The target is YwqN, a putative NAD(P)H-dependent, FMN-containing oxidoreductase from bacteria (possibly just one domain of it). Enzymes of this kind use a flavin to pass electrons between molecules.

Target sequence: MAKNVLVILGSPRRKGNSATLAAQIAKGAKSTKAKVETIFLQGKSIAPCRACDICRKAKSKGCAIRDDMQELYPKVIHADALVIASPVYWFNMSAQAKIFMDRLHGLPAYKEDALMGKRIAIAMSFGGEDPFDSGCVNALRSFQDAFAYKESILVGMVYGSTEAAGEIAVNEKLMREAFELGKKLVSG

The binder is a 66-residue minibinder, and this is where it begins: MELTEEELEEELDELTRDITEAFVYGELTSEELREMNQAKKRADTLADKVAVLREFVDEVVYPRRQ

The site on the target mixes greasy and charged patches. F132, V137, L140, M157 and Y159 offer hydrophobic surface, with P131, R141 and Q144 around them. D130 and D133 put negative charge at one edge, while K173 and E177 place opposite charges close together at another. Binder helix 1 covers most of this, and helix 2 adds contacts to F132, D130 and D133.

Everything said here about binding comes out of a computer model, structures included; nobody has measured any of it.

Each mutant below is built on the best design so far, so try guessing each result before reading on.

### Mutant 1: D13E, V24A, L33R

All three swaps hit contact residues. Binder D13 forms a salt bridge with target K173, though it also sits near the like-charged E177. V24 nestles among L140, R141, Q144 and M157, and L33 on helix 2 rests against F132.

The mutant is far less likely to bind, by the model, so the starting design carries on. The model no longer places the binder with confidence, so there are no new contacts to read. A plausible reason is lost hydrophobic contact, since V24A shrinks a side chain and L33R puts a charge where a greasy one sat, but the three swaps can't be separated.

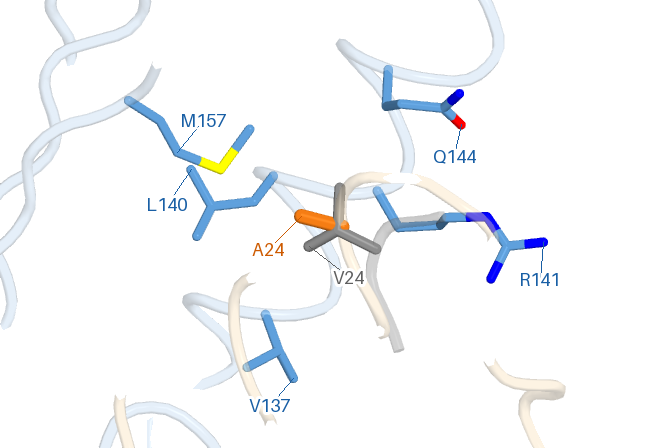
Close-up of V24A, with the old side chain in gray, the new one in orange and target residues V137, L140, R141, Q144 and M157 in blue. In every panel, a dashed line is a polar contact in that particular model; the description keeps to bonds found in a majority of the models.

### Mutant 2: E10Q, D13R, K41I

Binder E10 touches K173 only lightly. D13 has its salt bridge to K173, and K41 on helix 2 has one to D133.

This mutant is predicted to impair binding, and the starting design stays in place. Q10 does gain a hydrogen bond to K173, and Y25 picks up L154. But R13 now brings positive charge near K173, and I41 has only a faint contact with D133. Two lost salt bridges probably outweigh the gains.

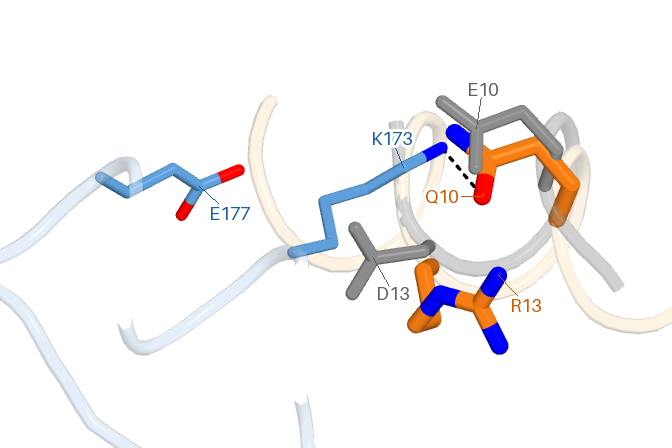
Close-up of D13R and E10Q, with target residues K173 and E177.

### Mutant 3: T16L, I19M, T20I, G26Q

Three of these sit on the face of helix 1 that meets the target. T16 lies on P131 and F132, I19 on F132, and T20 on V137 and Y159. G26, in the loop after the helix, is only lightly in contact with R141.

The modelled interface deteriorates badly, and the starting design is kept. With no confident placement, the contacts can't explain why. Bulkier side chains may simply crowd this face, but that is a guess about four swaps at once.

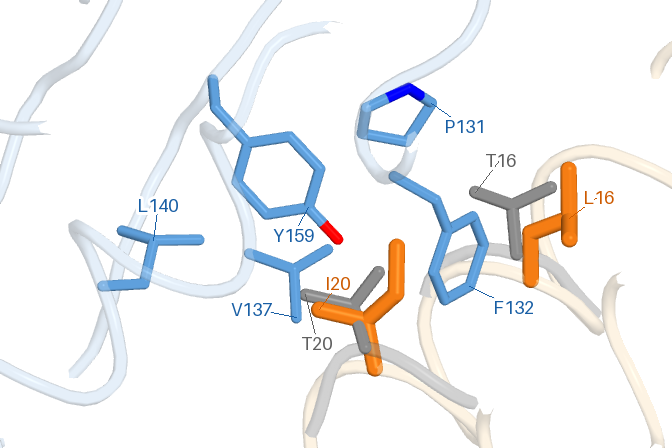
Close-up of T20I and T16L, with target residues P131, F132, V137, L140 and Y159.

### Mutant 4: E10L, F23Y, K40E

E10 is the light K173 contact again. F23 rests on V137, and its backbone hydrogen-bonds to R141. K40 on helix 2 makes a salt bridge with D130.

The combination is expected to reduce affinity, so the starting design remains the one to beat. Y23 keeps the old contacts and adds a hydrogen bond to N138 plus side-chain contact with R141. E40, however, now faces D130 with the same negative charge, which is the likeliest culprit.

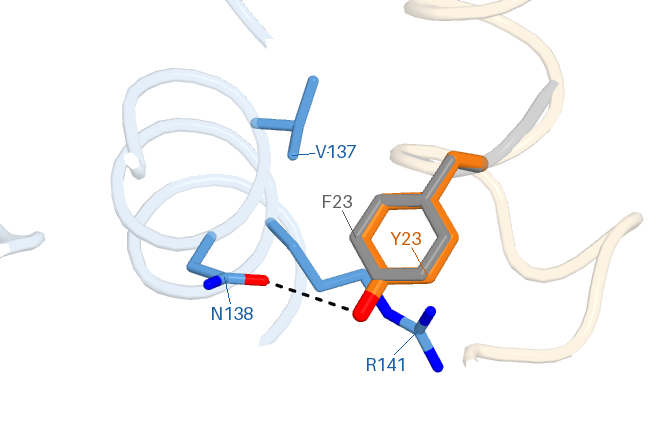
Close-up of F23Y, with target residues V137, N138 and R141.

### Mutant 5: I19V, V24M, L28G, L33Q

I19 and L33 both lean on F132, V24 fills its spot among L140, R141, Q144 and M157, and the loop residue L28 grazes R141.

The mutant is predicted to be very harmful, and the starting design still stands. Once more the placement is not confident, so no contacts can be compared. Three of the swaps trim or polarize greasy side chains, which may weaken the hydrophobic core of the interface.

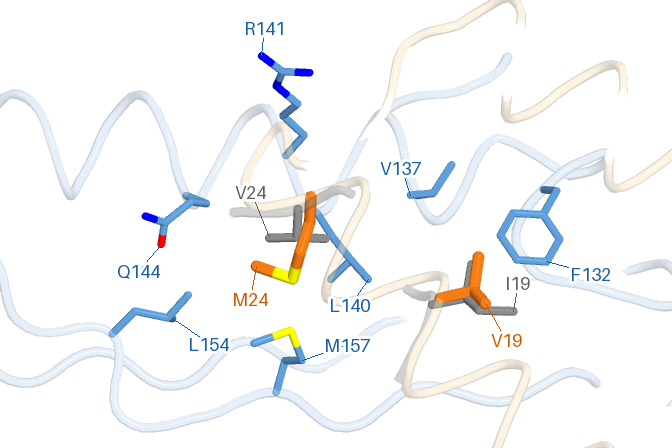
Close-up of V24M and I19V, with target residues F132, V137, L140, R141, Q144, L154 and M157.

### Mutant 6: R17K, F23Y, Y25F, E31Q

R17 has a salt bridge with E177 but also sits close to the positive K173. F23 has its V137 contact and backbone hydrogen bond to R141, Y25 lies on Q144, and E31 on helix 2 touches nothing steadily.

This one is predicted to be helpful, and it becomes the best design so far. K17 keeps the E177 salt bridge, and Y23 again reaches N138 and R141. F25 holds Q144 and adds L154, while E14 gains a salt bridge with K173. The added contacts fit the gain, though no single swap can claim it.

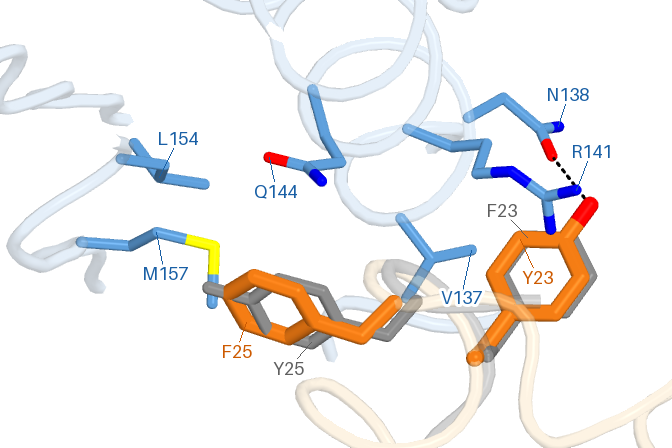
Close-up of F23Y and Y25F, with target residues V137, N138, R141, Q144, L154 and M157.

### Mutant 7: E14Y, T20I, V24Q, K41H

E14 holds its salt bridge to K173, T20 sits on V137 and Y159, V24 occupies its four-residue niche, and K41 pairs with D133.

Binding is predicted to be much worse, and mutant 6 stays the best design so far. I20 does spread onto P131 and F132, and H41 hydrogen-bonds to D130 and D133. Against that, Y14 makes no steady contact, Q24 keeps only M157, and F25 loses Q144 and L154. The likely cost is a polar side chain at position 24 along with the missing E14 charge pair.

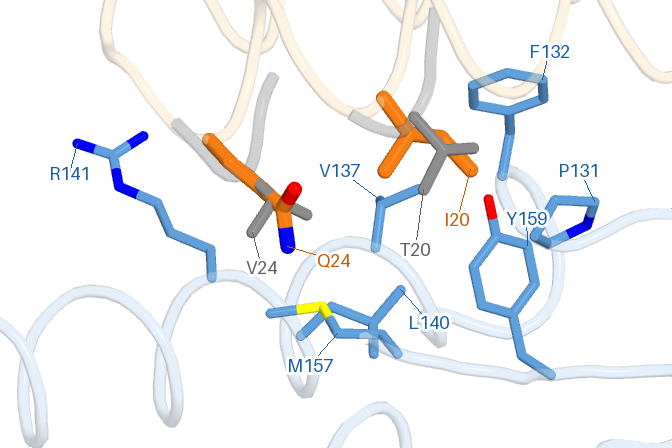
Close-up of T20I and V24Q, with target residues P131, F132, V137, L140, R141, M157 and Y159.

### Mutant 8: T20M, Y23W, K40Q

T20 has V137 and Y159. Y23 has V137, R141 and the hydrogen bond to N138, and K40 has its salt bridge with D130.

By the model, this mutant is less likely to bind, so mutant 6 is retained. M20 touches more of the target, adding P131, F132 and L140. W23 hydrogen-bonds to the backbone of V137 but gives up N138, and Q40 swaps a salt bridge for a neutral hydrogen bond. Contact also disappears between T16 and P131 and between N37 and F132, perhaps because the larger side chains shift the fit.

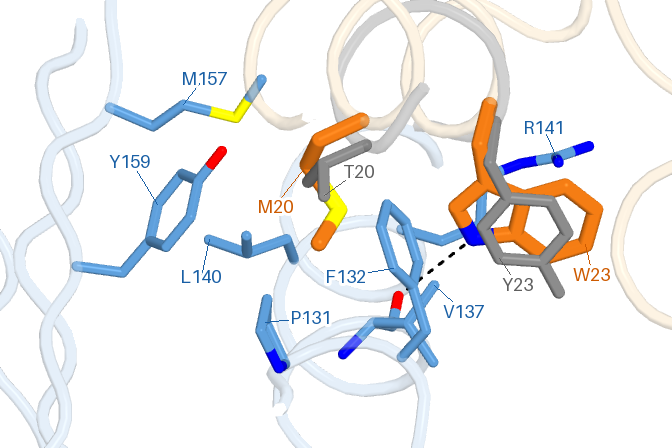
Close-up of T20M and Y23W, with target residues P131, F132, V137, L140, R141, M157 and Y159.

### Mutant 9: M1Q, T20V, R34Y

Only T20, on V137 and Y159, touches the target here. M1 and R34 have no steady contact.

The modelled interface improves, and this mutant takes over as the best design so far. V20 keeps both partners and adds P131 and F132, even though Y23 loses its hydrogen bond to N138. Q1 and Y34 still touch nothing, so the extra greasy contact from V20 is the most natural explanation.

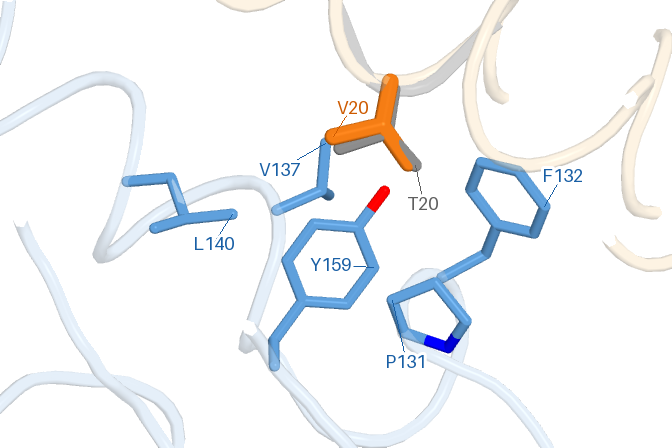
Close-up of T20V, with target residues P131, F132, V137, L140 and Y159.

### Mutant 10: E10L, E21A, V24A, L28R

E10 now has a full salt bridge with K173. E21 brushes M157, V24 is in its usual niche, and L28 grazes R141.

The mutant is expected to reduce affinity sharply, leaving mutant 9 in front. The placement is not confident, so there is nothing to compare directly. Losing the E10 charge, shrinking V24 and bringing a positive R28 near R141 could each contribute.

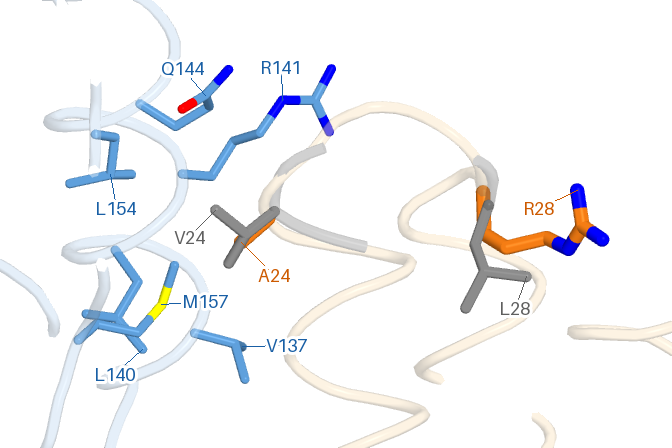
Close-up of V24A and L28R, with target residues V137, L140, R141, Q144, L154 and M157.

### Mutant 11: K17P, V20I, K40P

K17 makes the E177 salt bridge, V20 covers P131, F132, V137 and Y159, and K40 pairs with D130.

This is predicted to be severely harmful, and mutant 9 remains the best design so far. I20 keeps all four of V20's contacts. P17 and P40 lose both salt bridges, and E10 and D13 lose theirs with K173. Proline disfavors a helix interior, so distorted helices are a fair inference.

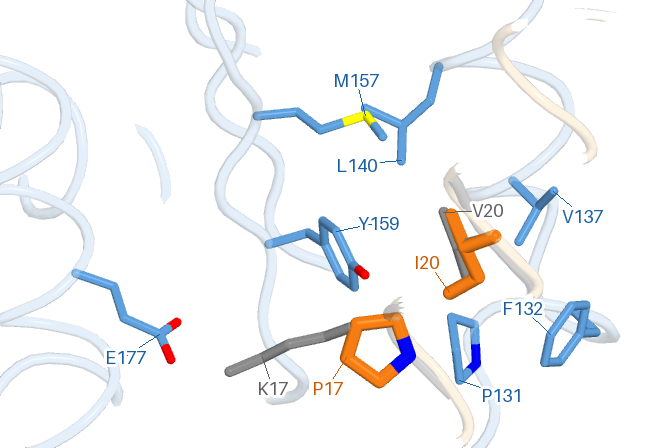
Close-up of V20I and K17P, with target residues P131, F132, V137, L140, M157, Y159 and E177.

### Mutant 12: E10D, K17Y, F25Q, K41R

E10 pairs with K173, K17 with E177 and K41 with D133, while F25 lies on Q144 and L154.

The set is predicted to impair binding, so mutant 9 holds its place. R41 keeps the D133 salt bridge, and Q25 hydrogen-bonds to Q144 but loses L154. D10 is too short to do more than skim K173, Y17 has no charge for E177, and D13 and E14 also lose K173. The weakened charge network is the likely problem.

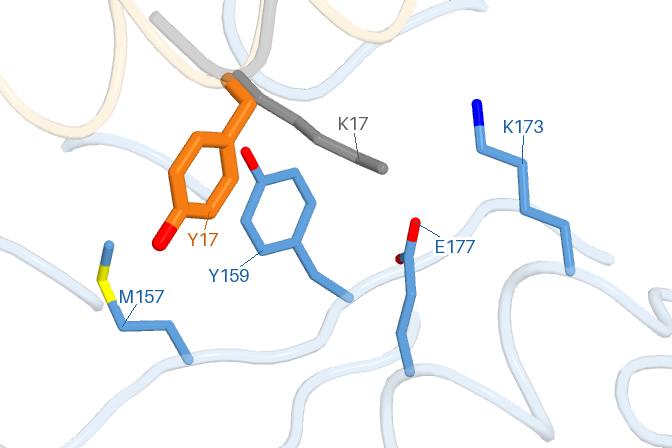
Close-up of K17Y, with target residues M157, Y159, K173 and E177.

### Mutant 13: E10Q, V24S, G26Q, K40H

E10 and K40 hold salt bridges to K173 and D130, V24 sits in its niche, and G26 grazes R141.

The modelled interface deteriorates strongly, and mutant 9 is still the design to beat. Q26 gains contact with R141 and a hydrogen bond to D145. Yet S24 keeps only M157, Q10 touches nothing steadily, and H40 is barely in reach of D130. The new loop contacts apparently don't repay those losses.

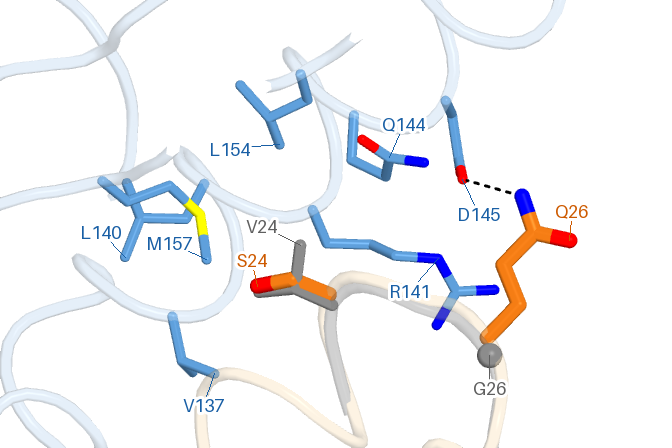
Close-up of V24S and G26Q, with target residues V137, L140, R141, Q144, D145, L154 and M157.

### Mutant 14: L12F, T16A, K41R, V60T

L12 and V60 have no steady contact. T16 lies on P131 and F132, and K41 pairs with D133.

The mutant is more likely to bind, by the model, and becomes the best design so far. F12 now touches D130, A16 keeps F132 but drops P131, and R41 preserves its salt bridge. K40 adds D133 to its D130 pairing, while D13 loses K173. The stronger charge pairing on helix 2 may help, but the swaps came together.

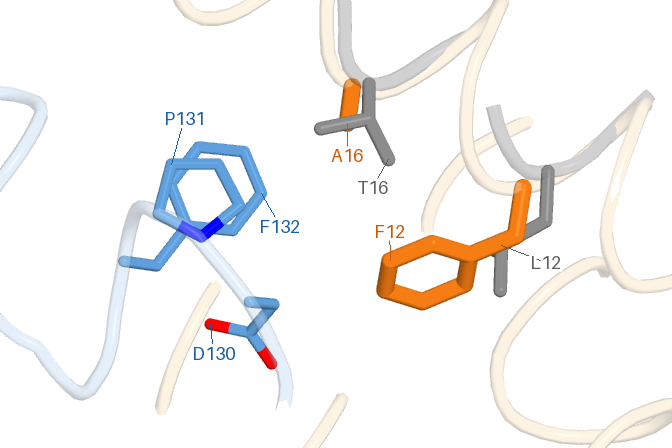
Close-up of T16A and L12F, with target residues D130, P131 and F132.

### Mutant 15: T4S, E21S, R42A

E21 has a slight contact with M157. T4 and R42 have none that last.

The swaps are predicted to be harmless, with binding about the same, so mutant 14 is kept. S21 still brushes M157 and the other two still touch nothing, which fits a flat result.

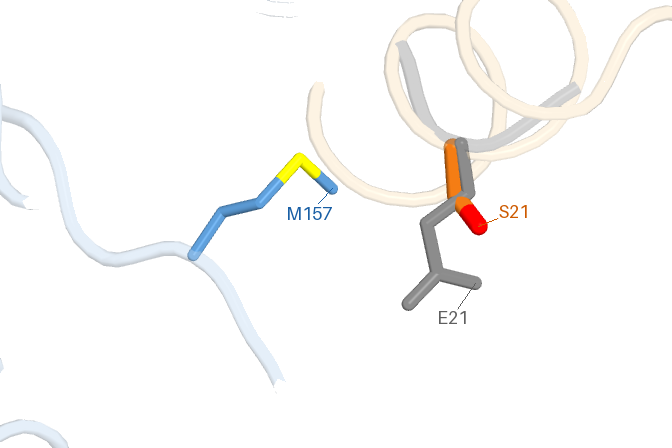
Close-up of E21S, with target residue M157.

### Where it ends up

No further mutants follow, so mutant 14 is the overall best, and it is predicted to bind far better than the starting design.

Final sequence: QELTEEELEEEFDELAKDIVEAYVFGELTSQELYEMNQAKRRADTLADKVAVLREFVDETVYPRRQ

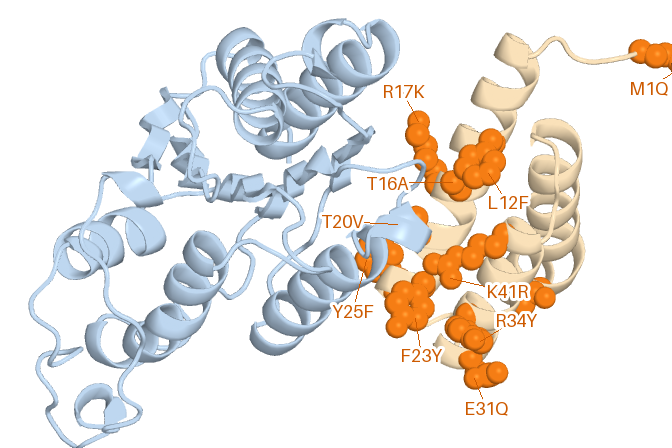
The whole final complex, with the target in pale blue, the binder in pale orange and the side chains that differ from the start as orange spheres.

### What this target wants from a binder

The predictions favor a greasy stripe on helix 1. Position 24 looks best as valine: alanine, methionine, glutamine and serine all appear in mutants that fare far worse, though never alone. Position 20 favors valine, while isoleucine and methionine turn up only in losing sets. I19 and L33 both meet F132, and their replacements also appear only in heavy losses. At position 16, small alanine is tolerated in a winning set, whereas leucine appears in a losing one.

Aromatics suit positions 23 and 25. Tyrosine at 23 appears in both a losing and a winning set, so its value is less certain, and F25 is favored over glutamine only in company.

Charge needs to match. Acids at 10 and 14 suit K173, with glutamate favored over the shorter aspartate at 10. A lysine at 17 suits E177. On helix 2, lysine at 40 suits D130 and D133, and each of its four replacements sits in a losing set. Position 41 wants a positive charge, and arginine there appears in one losing and one winning set.

What to avoid, by these predictions, is polar or shrunken side chains at 24, acid facing D130, and proline inside the helices. More contacts alone don't guarantee a better result, as mutants 8 and 13 show.